Mutating a nanobody against a Sphingomonas MafI family immunity protein

The target, a MafI family immunity protein from Sphingomonas: MNDIAHRVRTLGLGFTDRIESWRLGFALEYIDFNELPLAFETLYTYIDEYSEKISSTEFRELNELSQLLNTPLNSVTRGGLTDLISDQD

The starting nanobody, numbered sequentially along its chain: EVQLVESGGGLVQPGGSLRLSCAASGYTDSIIVRGWYRQAPGKGREFVAAIGRLDRTKYADSVKGRFTISRDNSKNTVYLQMNSLRAEDTAVYYCAAEVLRGGLREYWGQGTQVTVSS

Predicted complex (target, then binder):
């Protein structure tokens, strides 16, 4: 649990240049209130809506966390966010 | 759908105070963030303050310490208490709601004018 929570927070903090910090703040604060699936759902929804791109590494982390938290990525038109991938790694 | 109605704007002298209200109606159970934005003439809309589902608040640096966002769930209403008003706070203030329902939807009020002038 703490490892998954740390991974969600680390993922979110990587988006401070792509998503407004107050939005990330709300998403990540759910971790501190034992609402980890809600934190992750809020975060990936903000990524889907506001980020123009993600790295392949970020995409793999989103999918792995989705499975670990049983929180499916619900963007059918974006193929689970694949349309945002712009490889930097 | 969510409908938002602002009230409480007006004319005030520098250093004065105003309290804005934003009443929400419709399908409000899925609202995750309530907030205020403002738009001065010739400028883009800028973030002012927001309150999340757990009553956590966020503020733009320009208003920290002067403005307070709060919520009355019994009335489905969010307030913005604006103290120590300055001329640069003059703007149309919009309330907004973010709804998470299979994706993110944003809803906006019509806006209320706040004018800070001698």
């Amino acid at each position: 649990m703490n490892d998954i929570a740390h991974r969600v927070r680390t993922l979110g903090l990587g988006f401070t240049d792509r998503i407004e910090s107050w939005r990330l703040g709300f998403a990540l604060e759910y971790i501190d209130f034992n609402e980890l699936p809600l934190a992750f759902e809020t975060l990936y929804t903000y990524i889907d809506e506001y980020s123009e791109k993600i790295s392949s590494t970020e995409f793999r982390e989103l999918n792995e966390l989705s499975q670990l938290l049983n929180t499916p990525l619900n963007s059918v038109t974006r193929g689970g966010l694949t349309d945002l991938i712009s490889d930097q790694d | 759908e969510v409908q938002l109605v602002e009230s409480g704007g007006g004319l005030v002298q520098p250093g004065g105070s105003l309290r804005l209200s934003c009443a929400a109606s419709g399908y409000t159970d899925s609202i995750i963030v309530r907030g205020w934005y403002r738009q001065a003439p010739g400028k883009g809309r800028e973030f002012v303050a927001a309150i999340g589902r757990l009553d956590r608040t966020k503020y733009a640096d320009s208003v920290k310490g002067r403005f307070t966002i709060s919520r009355d769930n019994s009335k489905n209403t969010v307030y913005l208490q604006m103290n120590s008003l300055r001329a640069e706070d003059t703007a149309v203030y919009y309330c907004a709601a973010e709804v998470l329902r299979g994706g993110l939807r944003e809803y906006w009020g019509q806006g209320t004018q706040v004018t800070v002038s001698s």

All structures and binding changes described here are computational predictions, not experimental observations.

1. E98->R reverses a charge in the binder's CDR3, where the glutamate forms a salt bridge with target R23 and a hydrogen bond to target Y46. Predicted affinity falls, and the starting sequence remains the working design. The variant cannot be placed reliably on the target, but repulsion between the new arginine and R23 is a plausible cause.

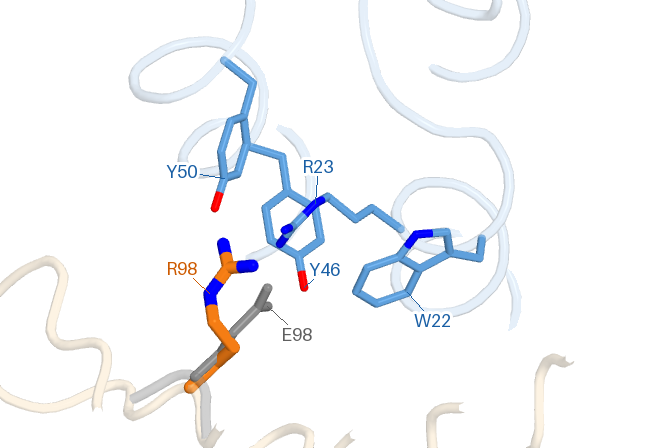
E98->R laid onto the earlier design's pose, with the old side chain gray, the new one orange, and target W22, R23, Y46 and Y50 blue. In every panel, a dashed line is a polar contact in that particular model; a bond that most other predictions lack is treated as absent in the text.

2. R53->Q/L100->M changes a CDR2 arginine that grazes target Y30 and L38, and a CDR3 leucine resting against target E41 and T45. The variant scores above the working design and replaces it. Binder Q53 hydrogen-bonds to Y30, while the flexible M100 keeps the leucine's partners and adds target T42. Either mutation could supply the gain.

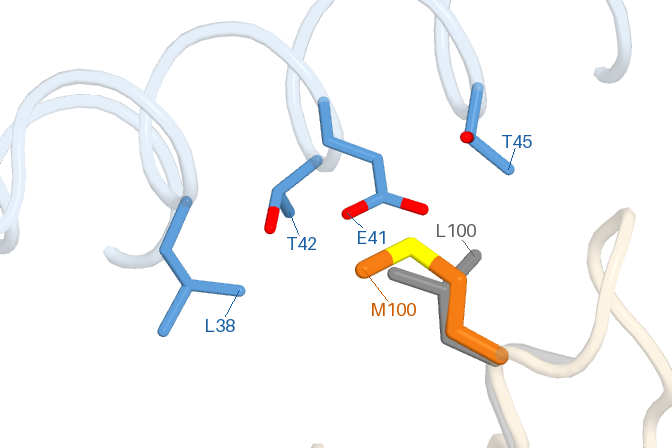
L100->M beside target L38, E41, T42 and T45.

3. R56->L removes a CDR2 arginine that lies against target E29 and forms a salt bridge with it. Predicted affinity rises sharply, and the mutation is carried forward. The leucine nestles among target F26, E29, Y30 and F33, and binder Q53 now hydrogen-bonds to Y30 through a backbone contact. Covering this aromatic patch with a hydrophobic side chain is probably worth more than the lost charge pair.

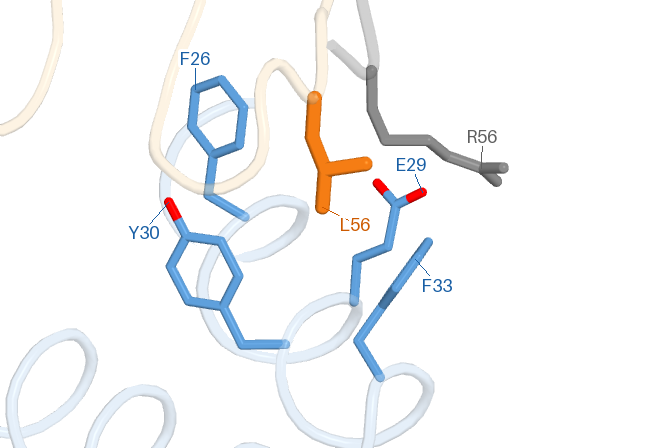
R56->L among target F26, E29, Y30 and F33.

4. M100->R/G103->R puts two arginines into CDR3. At this stage the methionine contacts target T45, and the glycine has no lasting partner. The modelled interface improves, so both mutations join the working design. Binder R100 lies along target E41 and T45 and makes a salt bridge with E41, while binder R103 reaches target V76. Charge pairing and added surface may both help, but their shares cannot be separated.

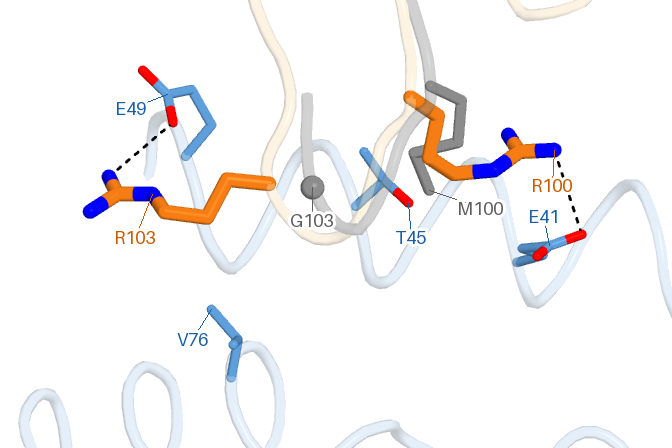
M100->R/G103->R with target E41, T45, E49 and V76.

5. L54->M/L104->I exchanges two binder leucines, the first touching target F33 and the second seated against target T45, Y46, E49 and Y50. This variant scores far below the working design. The methionine spreads onto target Y30 and E35, and the isoleucine keeps the same neighbours. Elsewhere, binder Y37 loses its hydrogen bond to target R23, and binder R100 its salt bridge, suggesting that even conservative swaps can disturb polar pairs at a distance.

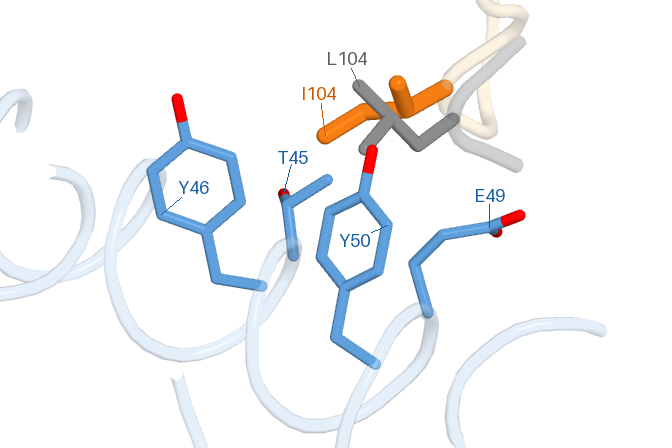
L104->I against target T45, Y46, E49 and Y50.

6. G52->I adds a branched side chain in CDR2, where glycine only brushes target F26 and Y30. The modelled interface deteriorates markedly. The isoleucine contacts both rings, but binder Q53 loses its packing and backbone hydrogen bond with Y30, and binder V33 leaves F26. The added bulk seems to push its neighbours out of position.

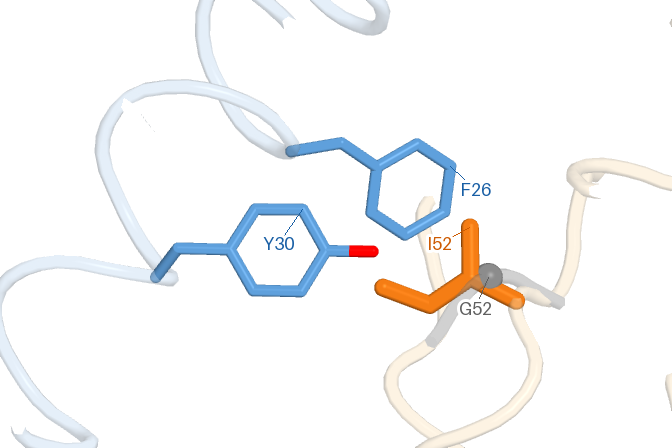
G52->I next to target F26 and Y30.

7. G52->P replaces the same glycine, at the edge of target F26 and Y30, with a rigid ring. Predicted affinity falls steeply. Proline also meets both aromatics, while binder Q53 lets go of target Y30 and L38. The loop may need the small size of glycine, its backbone freedom, or both.

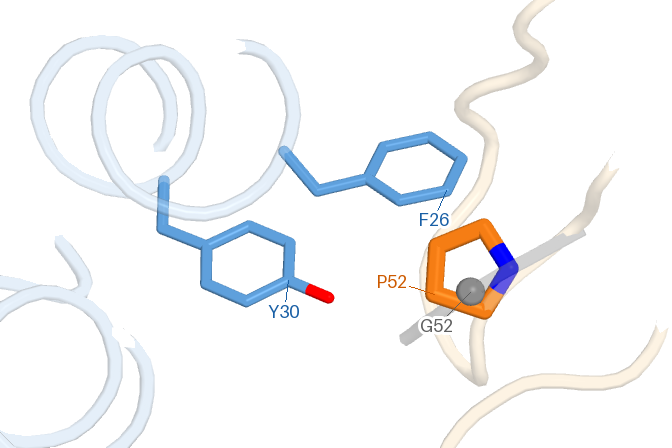
G52->P with target F26 and Y30.

8. G102->T/R103->K alters a CDR3 glycine that skims target N74 and T77, and the arginine resting on target V76. Predicted affinity is essentially unchanged, and neither mutation is kept. Both new residues touch V76, the lysine forms salt bridges with target D48 and E49, and binder R100 gains a hydrogen bond to target T45. These polar contacts may only repay the cost of displacing water.

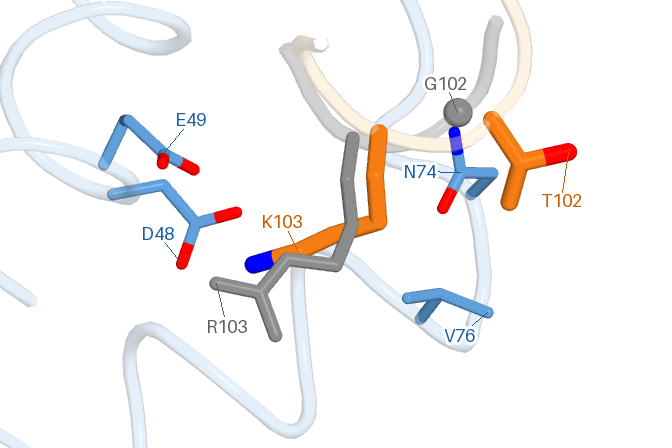
G102->T/R103->K near target D48, E49, N74 and V76.

9. I32->L/L104->A changes a CDR1 residue in faint contact with target Y46 and shortens the leucine lying against target T45, Y46, E49 and Y50. The variant scores below the working design. Neither new residue holds a steady contact, although binder R105 picks up target D48 and E49. Losing the leucine's broad packing is the likelier cause, but that mutation is not tested alone.

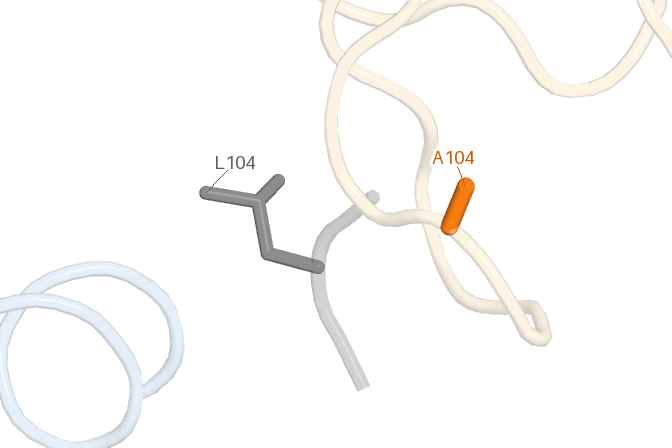
L104->A, with the old binder laid onto the new pose and no target residue near enough to draw.

10. V33->K/G102->E introduces two charges into the binder. The valine sits against target W22 and F26, and the glycine lightly touches target N74 and T77. There is a large fall in predicted affinity. The lysine retains both rings and hydrogen-bonds to target Y46, while the glutamate meets target V76 and makes a backbone hydrogen bond with N74. However, binder L54 leaves target F33 and binder K58 leaves W22. Burying a charge among aromatics may be costly, though the glutamate could share the blame.

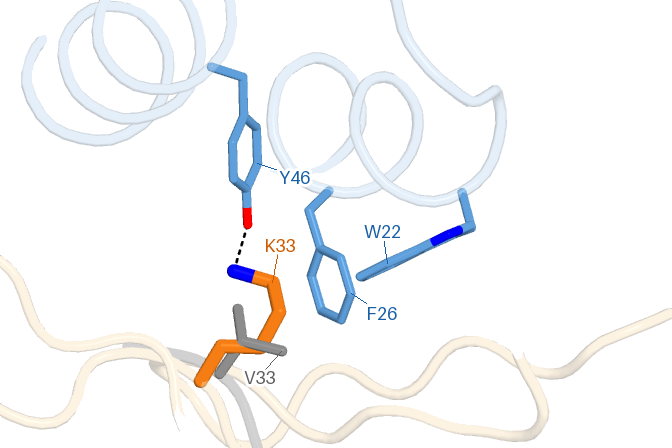
V33->K beside target W22, F26 and Y46.

11. G52->N places a small polar side chain on the binder where glycine skirts target F26 and Y30. The modelled interface deteriorates. Asparagine contacts F26, and binder Q53 again loses its hold on Y30. Three chemically different replacements now share this effect, which points to a need for glycine itself.

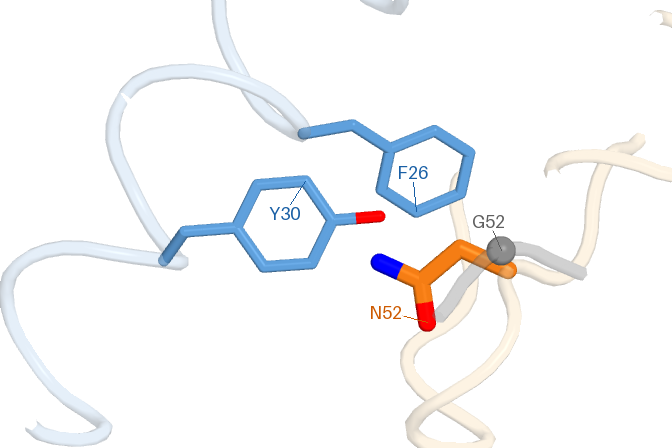
G52->N alongside target F26 and Y30.

12. T57->I makes a CDR2 position more hydrophobic, replacing a threonine in marginal contact with target F26. The result scores below the working design. Isoleucine engages F26 no more closely, and binder L54 gains contact with target Y30 and L38. These contacts do not explain the loss.

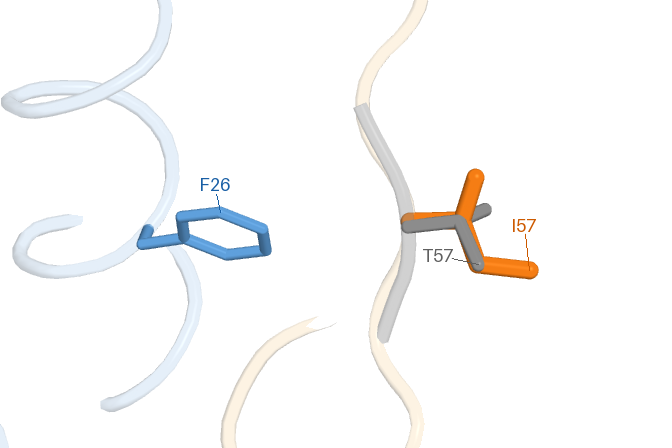
T57->I near target F26.

13. L54->F/E98->R enlarges the binder leucine touching target F33 and reverses the charge of the residue bonded to target R23 and Y46. Predicted affinity falls a long way, and the modelled complex is too uncertain to read contacts from. E98->R is already unfavourable alone in variant 1, so repulsion from R23 probably contributes. The phenylalanine's part is unknown.

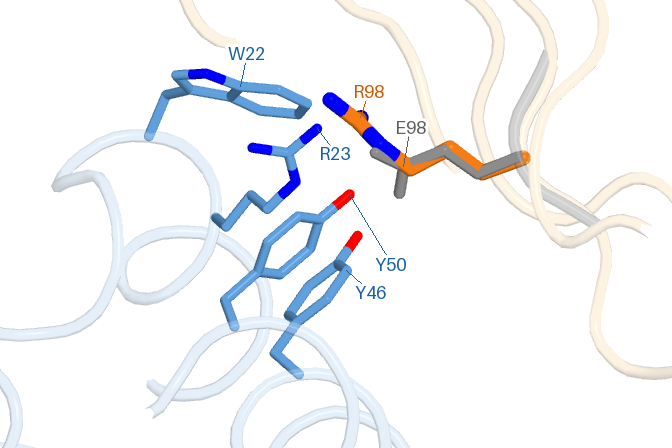
E98->R laid onto the earlier design's pose, with target W22, R23, Y46 and Y50.

14. L54->M on its own lengthens the CDR2 side chain that meets target F33. It scores below the working design. Methionine touches target Y30, F33 and E35, so wider contact is no guarantee of a gain, perhaps because a flexible chain costs more to hold still. The larger loss in variant 5 suggests that L104->I does additional harm there.

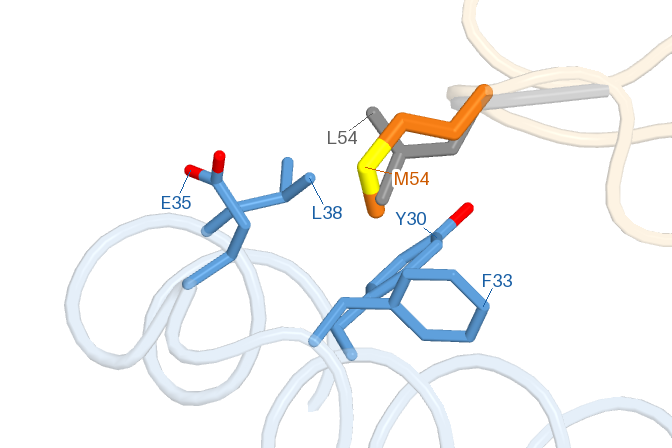
L54->M among target Y30, F33, E35 and L38.

15. L56->F/R100->N changes the binder leucine set among target F26, E29, Y30 and F33, and the arginine that contacts target T45 and pairs with target E41. Predicted affinity falls. Phenylalanine keeps the leucine's partners, but binder L54 shifts from F33 to target E35. Asparagine loses the salt bridge and scarcely reaches T45. Crowding in CDR2, the missing charge pair, or both could be responsible.

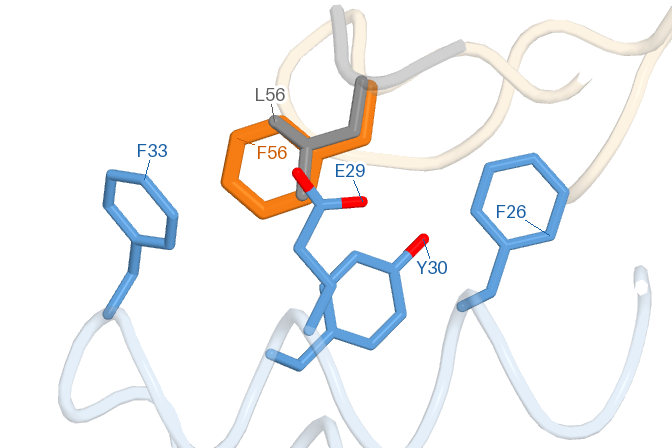
L56->F with target F26, E29, Y30 and F33.

16. I32->V/G52->W trims a binder residue on the fringe of target Y46 and puts the largest side chain where glycine brushes target F26 and Y30. The variant scores far below the working design and has no dependable placement on the target. Given the other mutations at position 52, the tryptophan is the main suspect.

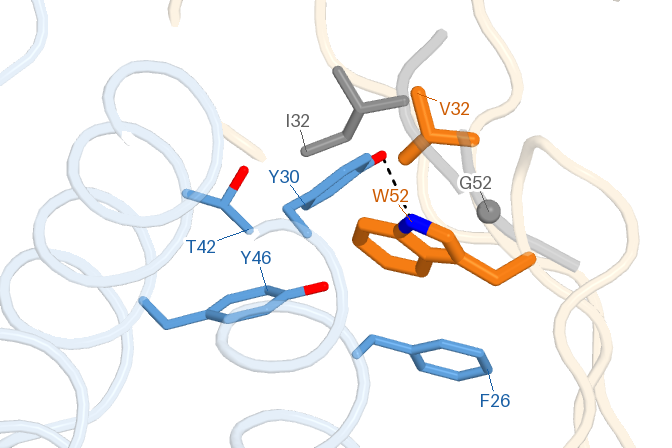
I32->V/G52->W with target F26, Y30, T42 and Y46.

17. L56->G removes the binder side chain lying among target F26, E29, Y30 and F33. The modelled interface deteriorates greatly. Glycine makes only glancing contact with F26 and E29, and binder Q53 loses its packing and backbone hydrogen bond, though it finds another hydrogen bond to Y30. Together with variant 3, this suggests that leucine both covers the aromatic patch and steadies the loop.

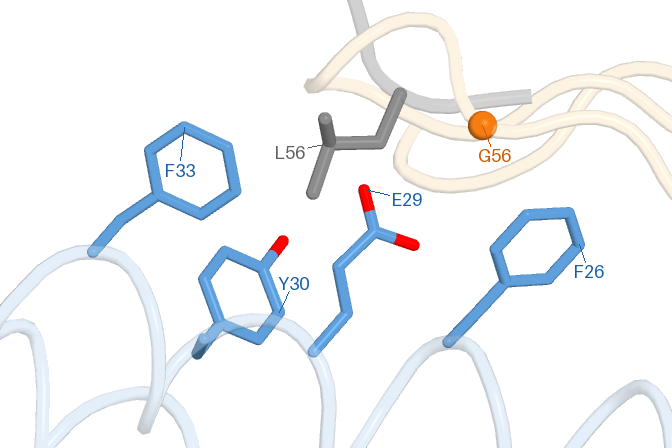
L56->G beside target F26, E29, Y30 and F33.

18. G52->P/K58->Q changes the binder glycine near target F26 and Y30, and a lysine that runs along target W22, G25 and F26 and forms a salt bridge with target E29. Predicted affinity falls heavily. Glutamine keeps W22 and F26 but offers E29 only a hydrogen bond. Proline contacts F26, and binder Q53 detaches from target Y30 and L38. Proline alone causes a large loss in variant 7, so the glutamine's effect cannot be judged.

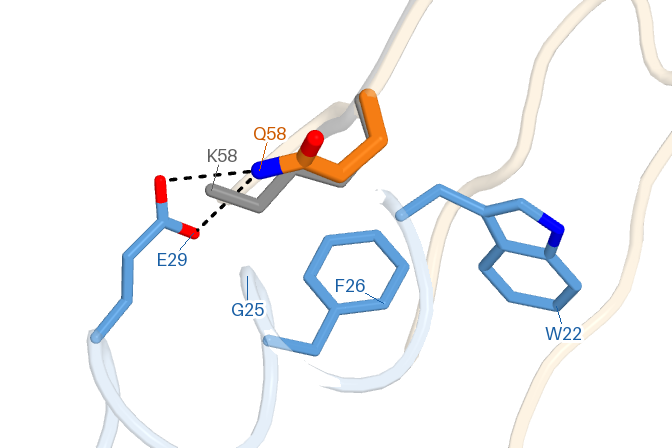
K58->Q with target W22, G25, F26 and E29.

The best design overall is variant 4, which carries R53->Q/R56->L/L100->R/G103->R relative to the start. It scores far above the starting nanobody, and its interface is predicted with confidence.

Final sequence: EVQLVESGGGLVQPGGSLRLSCAASGYTDSIIVRGWYRQAPGKGREFVAAIGQLDLTKYADSVKGRFTISRDNSKNTVYLQMNSLRAEDTAVYYCAAEVRRGRLREYWGQGTQVTVSS

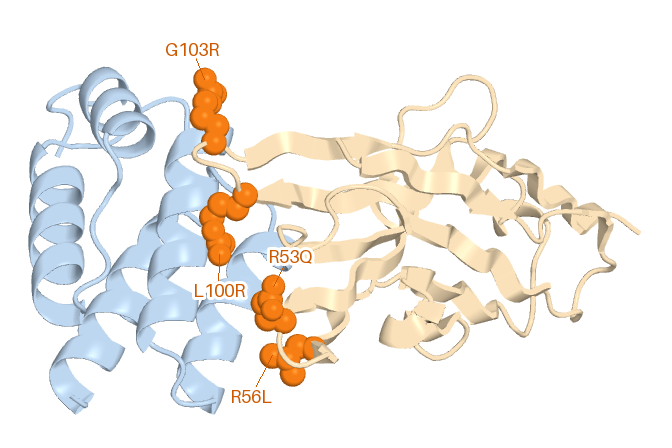
The final complex, with the target pale blue, the binder pale orange, and side chains that differ from the start as orange spheres.

The predictions favor a binder that covers the target's aromatic surface with hydrophobic side chains. Binder V33, F47 and A50 gather around target W22 and F26, while binder L54 and L56 extend the cover to target F33. Leucine at 56 has the clearest support, outscoring both arginine and glycine by a wide margin. Glycine is preferred at 52, apparently because it lets binder Q53 settle against target Y30. In CDR3, L104 supplies broad packing around target Y46 and Y50.

Around this core, the predictions favor complementary charges: binder E98 and E106 for target R23, binder K58 for target E29, and binder R100 for target E41. Of these, only E98 is tested by a single mutation. Binder Y37 adds a hydrogen bond to R23, and a long side chain at 103 reaches target V76, with arginine or, alongside T102, lysine scoring alike.

The changes to avoid, by these predictions, are a side chain at 52, a positive charge at 98, loss of the leucine at 56, methionine at 54 and isoleucine at 57. Paired mutations also cast doubt on a charge at 33 and on reshaping or shortening L104.